Mutating a minibinder against a DUF6378 domain-containing protein

Target sequence: MKKLEALEAAMHAVEQRGENYGDVRENHQRIASLWSVVLGQDVTPEQVVLCMTCLKVARLMETPKHEDSWVDIAGYGACGAEIADG

Starting binder: SSSLLTKEQIDEVEDLQDFIELLAENNVSDEELDEVADRLIEKHGDDLKDSVLKVKAGYKKMKKEAEKNQ

A model of the two together, with the target as the first chain:
Amino acid sequence: MKKLEALEAAMHAVEQRGENYGDVRENHQRIASLWSVVLGQDVTPEQVVLCMTCLKVARLMETPKHEDSWVDIAGYGACGAEIADG
Amino acid sequence: SSSLLTKEQIDEVEDLQDFIELLAENNVSDEELDEVADRLIEKHGDDLKDSVLKVKAGYKKMKKEAEKNQ
Repeated sequence: MKKLEALEAAMHAVEQRGENYGDVRENHQRIASLWSVVLGQDVTPEQVVLCMTCLKVARLMETPKHEDSWVDIAGYGACGAEIADG
Repeated sequence: SSSLLTKEQIDEVEDLQDFIELLAENNVSDEELDEVADRLIEKHGDDLKDSVLKVKAGYKKMKKEAEKNQ
């Protein structure tokens, strides 16, 4: 997979998620709220995105040819930037 | 309750993070919630049971709060 193809795939995935799941902050706030219940401490939407990125990194350490994980990291970067902007 | 979840979406839930993502990203019926929670508890045993039950209860509370605000 070429570097521009990866960026195009991430852009399409982010667009499709916006259509299916609504506002990116609200979606990740729902995830954070459920994790907060499990962990007994506050979890932020930013922390959710960072943790998901770490999971993709861990998978790539085991299977570096897993293209979807590379694409997912780029997508979480875009989602994290939007969540941080407010 | 009608379901919008596919069998594939349900079958792809293998761990607690998958469960949380499913619930955050979809409108999940009480019947589907019980089915997925029970399957995870059966697969992983006591190691995840308390966490799965907490997620299930948290989701039900989130749905009730959303209904109050409508």

Every structure and outcome here is a computed prediction, not a laboratory measurement.

Problem: Assess whether E25N damages binding to the target.

Solution: It doesn't; predicted binding improves. Both side chains rest against target Y21, but asparagine adds a hydrogen bond to target N27. That bond or the loss of negative charge may explain the gain. We keep E25N.

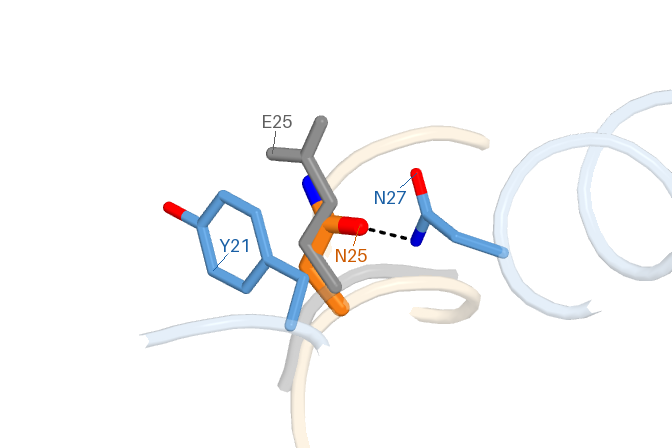
E25N beside target Y21 and N27, with the old side chain gray, the new one orange and target residues blue. The close-ups each come from a single predicted structure, whose polar contacts are dashed; only those that persist from model to model count as bonds in the text.

Problem: If we swap in Q17K/S51V, does the binder hold on any differently?

Solution: Yes, its predicted hold is far weaker. Binder Q17 hydrogen-bonds to target W35 and lies against W35 and M52, while binder S51 only grazes target V38. The mutant cannot be placed reliably. Lysine's charge may suit that greasy patch poorly, but either mutation could be responsible.

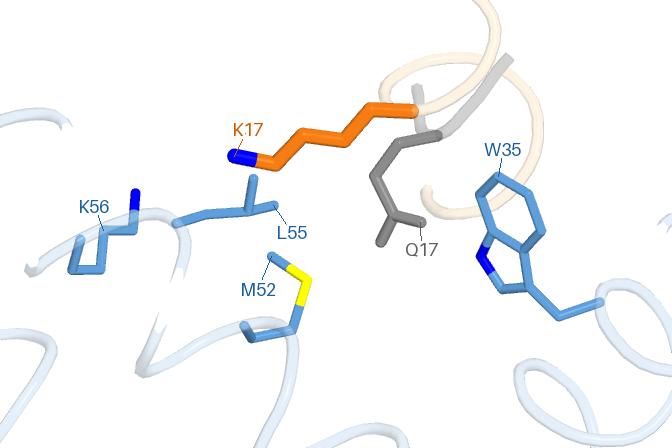
Q17K laid onto the earlier pose, near target W35, M52, L55 and K56.

Problem: Is V13L something I'd regret ordering?

Solution: No, it greatly improves predicted binding. Valine in this first-helix position makes no consistent contact, whereas the longer leucine reaches target L55. Binder I10 also settles against target A58 and R59, and binder D11 forms a salt bridge with R59. Binder L16 leaves target V38 and binder Q17 loses its packing with target W35, but anchoring the helix's early turns seems worth more. We keep V13L.

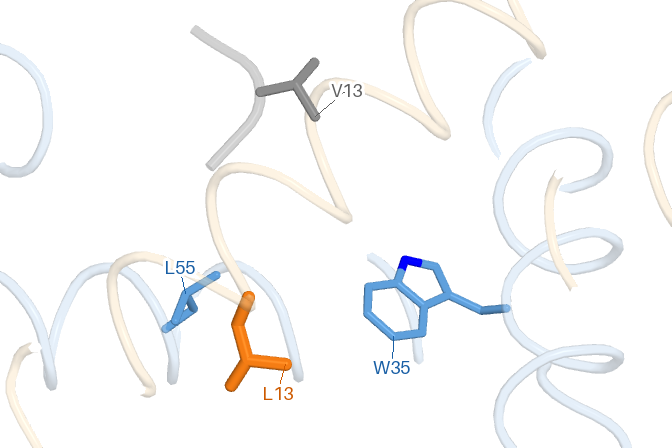
V13L near target W35 and L55, with the old binder laid onto the new pose.

Problem: What happens to binding with S51A?

Solution: It likely stays put. Serine and alanine in the binder's third helix both just brush target V38, so the hydroxyl appears to matter little. S51 stays.

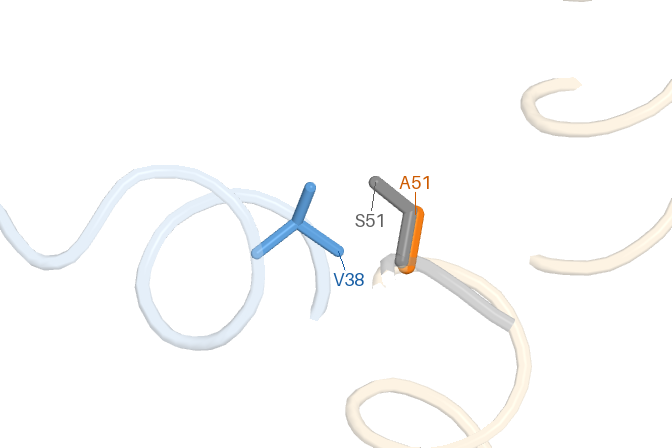
S51A near target V38.

Problem: Is K7L/V55D an improvement or a regression over the best design so far?

Solution: A large predicted regression. Binder K7 lies against target E62, and binder V55 skims target L34 and V38; the mutant has no dependable placement. Removing a positive charge near glutamate could hurt, as could putting aspartate among hydrophobic groups, but we cannot separate the two.

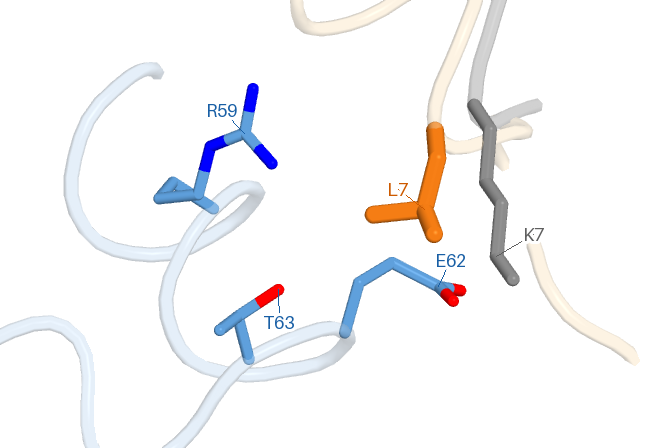
K7L near target R59, E62 and T63.

Problem: If we introduced G58A, should we expect the binder to improve?

Solution: No, expect no meaningful change. Binder G58 lightly meets target L34 and V37. Alanine's methyl makes firmer contact with V37, but binder M62 loses target L34, perhaps an even trade. G58 stays.

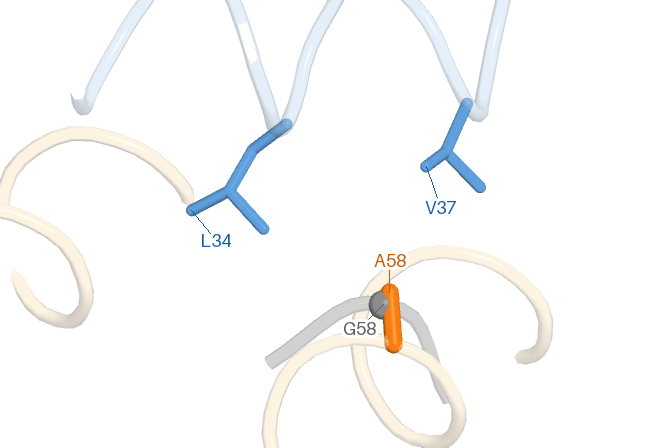
G58A beside target L34 and V37.

Problem: Assess whether Q17W damages binding.

Solution: It does; predicted binding suffers. Tryptophan spreads across target I31, W35, V48, C51, M52 and L55, but gives up glutamine's hydrogen bond to W35. The ring may be too bulky here: touching more of the target need not mean fitting better.

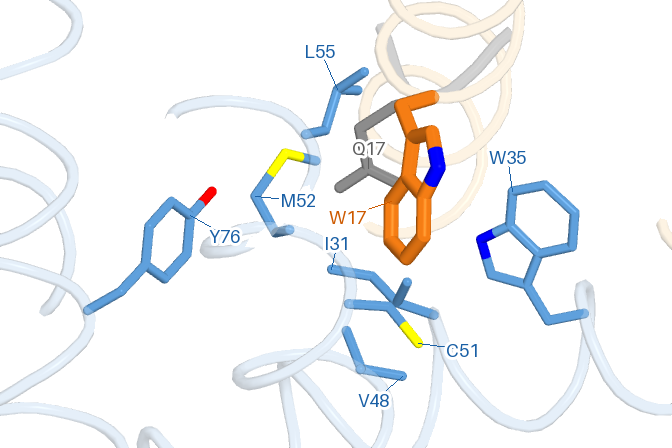
Q17W among target I31, W35, V48, C51, M52, L55 and Y76.

Problem: If we swap in L5M/Q17S, does the binder hold on any differently?

Solution: Yes, it is predicted to hold on better. Binder residue 5, in a loop, grazes target A58 as either leucine or methionine. S17 retains contact with target M52 without the hydrogen bond to W35, so that bond looks dispensable. The contacts do not explain the gain, and neither mutation can claim it alone. We keep both.

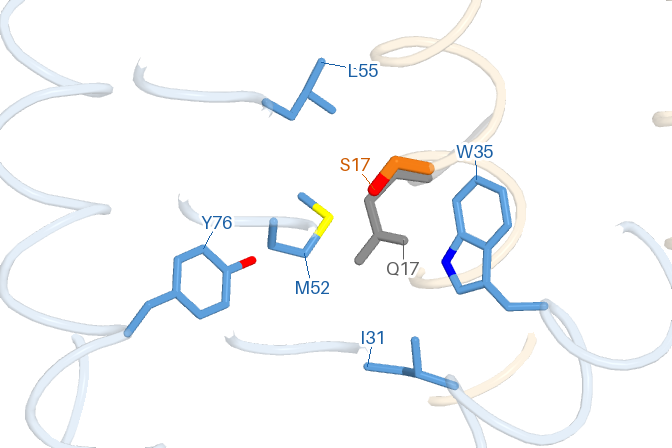
Q17S near target I31, W35, M52, L55 and Y76.

Problem: Is N25E something I'd regret ordering?

Solution: Probably; predicted binding gets much worse. Glutamate still meets target Y21 but loses the hydrogen bond to N27. Farther away, binder I10 and D11 release target A58 and R59, while binder L16 and M62 gain target V38 and R30, respectively. The whole binder seems to shift.

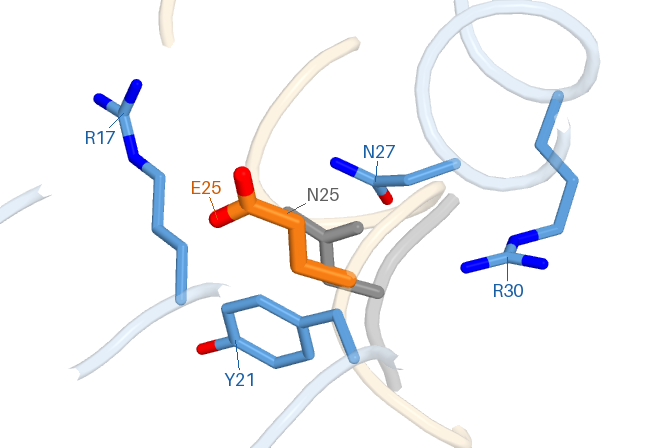
N25E near target R17, Y21, N27 and R30.

Problem: What happens to binding with L13V?

Solution: It likely falls sharply. The shorter valine no longer reaches target L55, and the same shift follows, with binder I10 and D11 letting go. This supports leucine's role as an anchor.

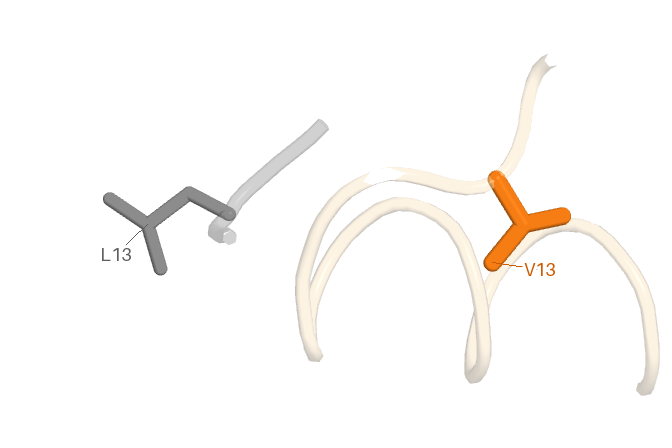
L13V with the old binder laid onto the new pose and no target residue close enough to draw.

Problem: Is M5I an improvement or a regression?

Solution: A large predicted regression. Methionine's light touch on target A58 disappears, and binder I10 and D11 again disengage. Isoleucine's branching near the backbone might disturb the loop, though so faint a contact hardly explains the size of the drop.

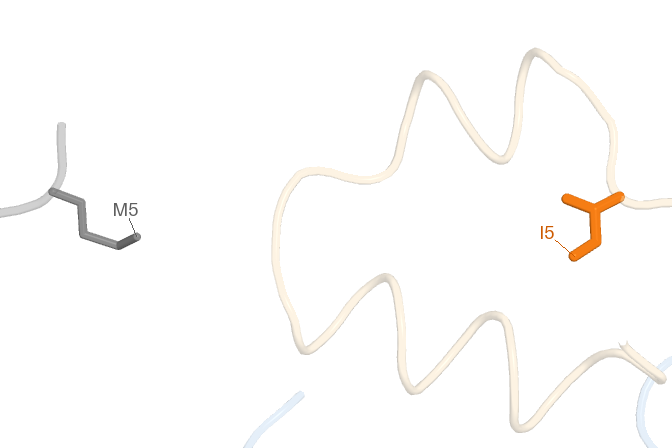
M5I with the old binder laid onto the new pose and no target residue close enough to draw.

Problem: If we introduced M5L/N25D, should we expect the binder to improve?

Solution: No, expect a steep decline. Binder L5 makes no lasting contact. D25 preserves asparagine's contacts with target Y21 and N27 and adds a salt bridge to target R17. Yet binder I10 and D11 lose their grip, while binder L16, L23 and M62 pick up target V38, L34 and R30, respectively. This mutant alone cannot apportion the blame.

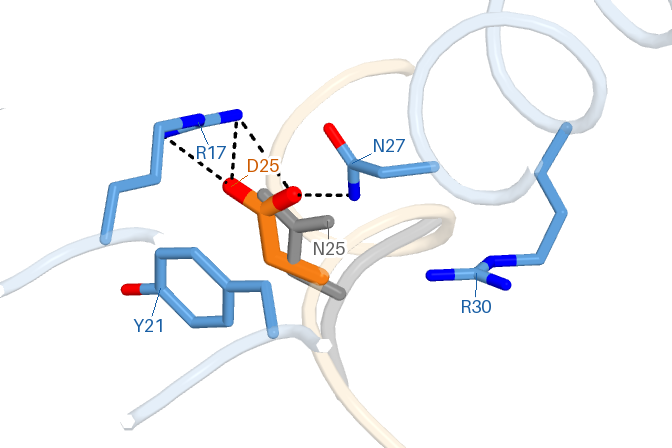
N25D, from the double mutant, near target R17, Y21, N27 and R30.

Problem: Assess whether E21R damages binding.

Solution: It doesn't; predicted binding is stable. Binder E21 forms a salt bridge with target R17 and leans on target I31. Arginine keeps only the I31 contact, suggesting that the bridge contributes little. E21 stays.

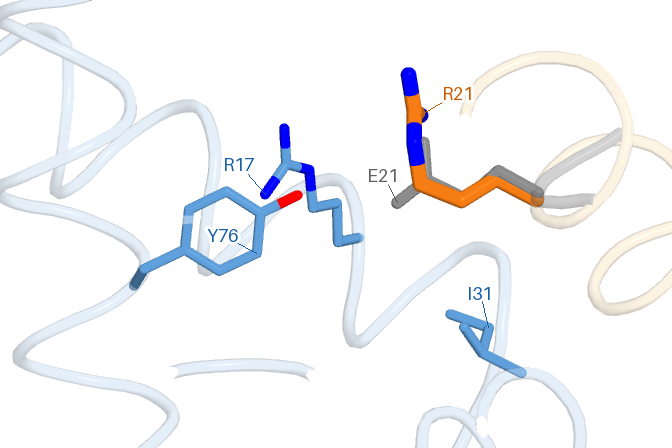
E21R near target R17, I31 and Y76.

Problem: If we swap in N25D alone, does the binder hold on any differently?

Solution: Yes, it is predicted to lose much of its hold. Aspartate again keeps target Y21 and N27 and bridges to target R17, while binder I10 and D11 detach. Since the hydrogen bond survives, negative charge is the likelier problem, consistent with glutamate's showing here. It may pull the helix out of its preferred position.

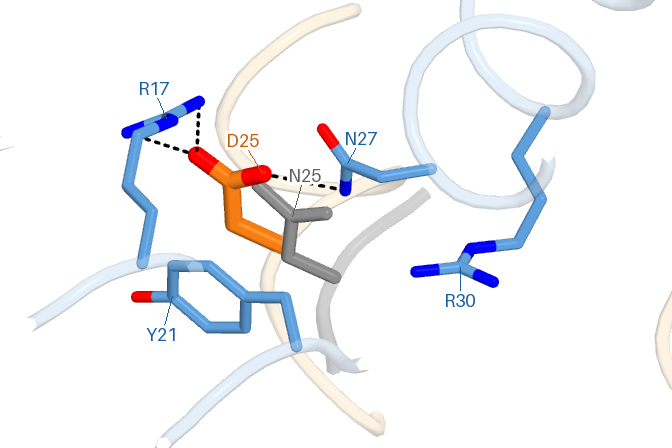
N25D alone near target R17, Y21, N27 and R30.

Problem: Is I20L/N25I something I'd regret ordering?

Solution: Probably; predicted binding gets much worse. Binder L20 keeps target L34 and W35 but loses I31, as does binder E21. Binder I25 still meets target Y21, but its hydrocarbon side chain cannot hydrogen-bond to N27. Either mutation could account for the decline.

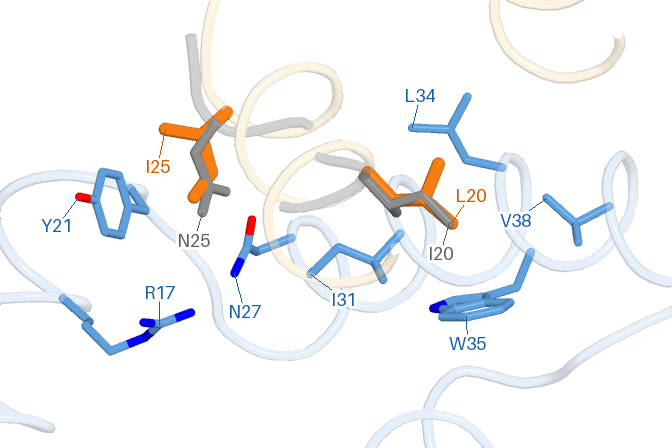
I20L/N25I near target R17, Y21, N27, I31, L34, W35 and V38.

Problem: What happens to binding with K54S?

Solution: It likely stays put. Binder K54 only skims target V37 and V38, and serine still skims V37. Neither length nor charge seems important at this edge. K54 stays.

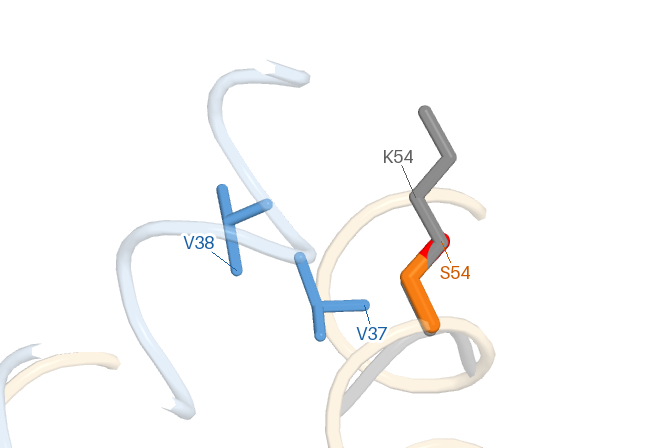
K54S near target V37 and V38.

Problem: Is I10Q an improvement or a regression?

Solution: A predicted regression. Binder I10 nestles against target A58 and R59, whereas glutamine merely brushes A58 and E62. A hydrophobic side chain probably suits alanine's methyl and arginine's carbon stem better than an amide does.

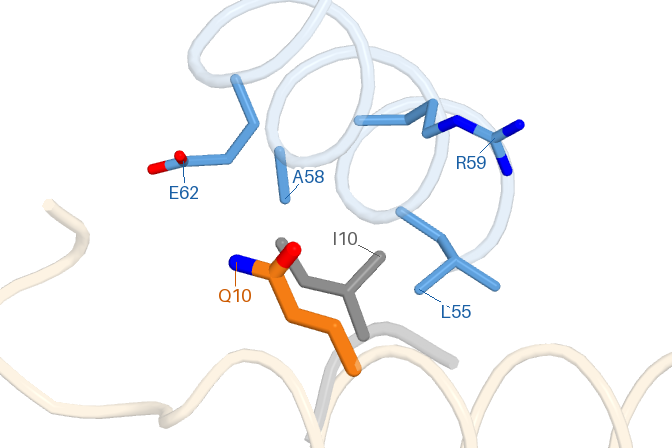
I10Q near target L55, A58, R59 and E62.

The best design overall carries L5M/V13L/Q17S/E25N and is predicted to bind far better than the starting binder, with a confidently modelled interface.

Final binder: SSSLMTKEQIDELEDLSDFIELLANNNVSDEELDEVADRLIEKHGDDLKDSVLKVKAGYKKMKKEAEKNQ

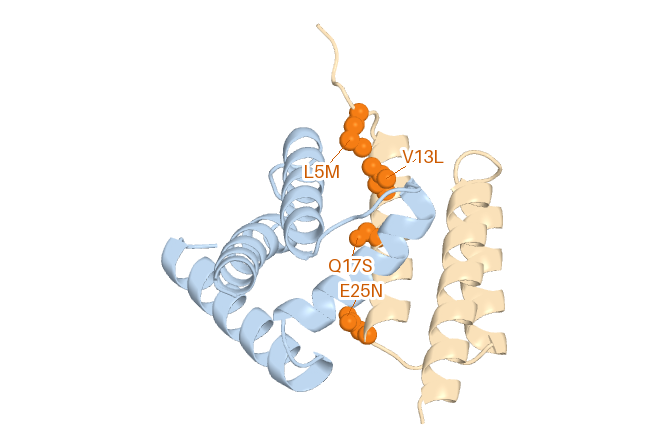
The final complex, with the target pale blue, the binder pale orange and the side chains that differ from the start as orange spheres.

The predictions favor a binder whose first helix is held at both ends. At one end, they favor hydrophobic I10 against target A58 and R59 and a leucine at 13 to reach target L55, with binder D11 and E14 forming salt bridges to R59. At the other, they favor neutral, polar N25 beside target Y21 and N27. Between these, binder L16, I20 and A24 cover the target's I31, L34 and W35, and A24's backbone hydrogen-bonds to target R30. Binder M62 adds contact with target L34 from the third helix.

Small S17 against target M52 is favored together with M5 in the binder's loop, while binder positions 21, 51, 54 and 58 tolerate the single mutations tried. The predictions advise against an acid at 25, valine at 13, glutamine at 10, tryptophan at 17 and isoleucine at 5, and against trading the grip on target A58 and R59 for new contacts elsewhere.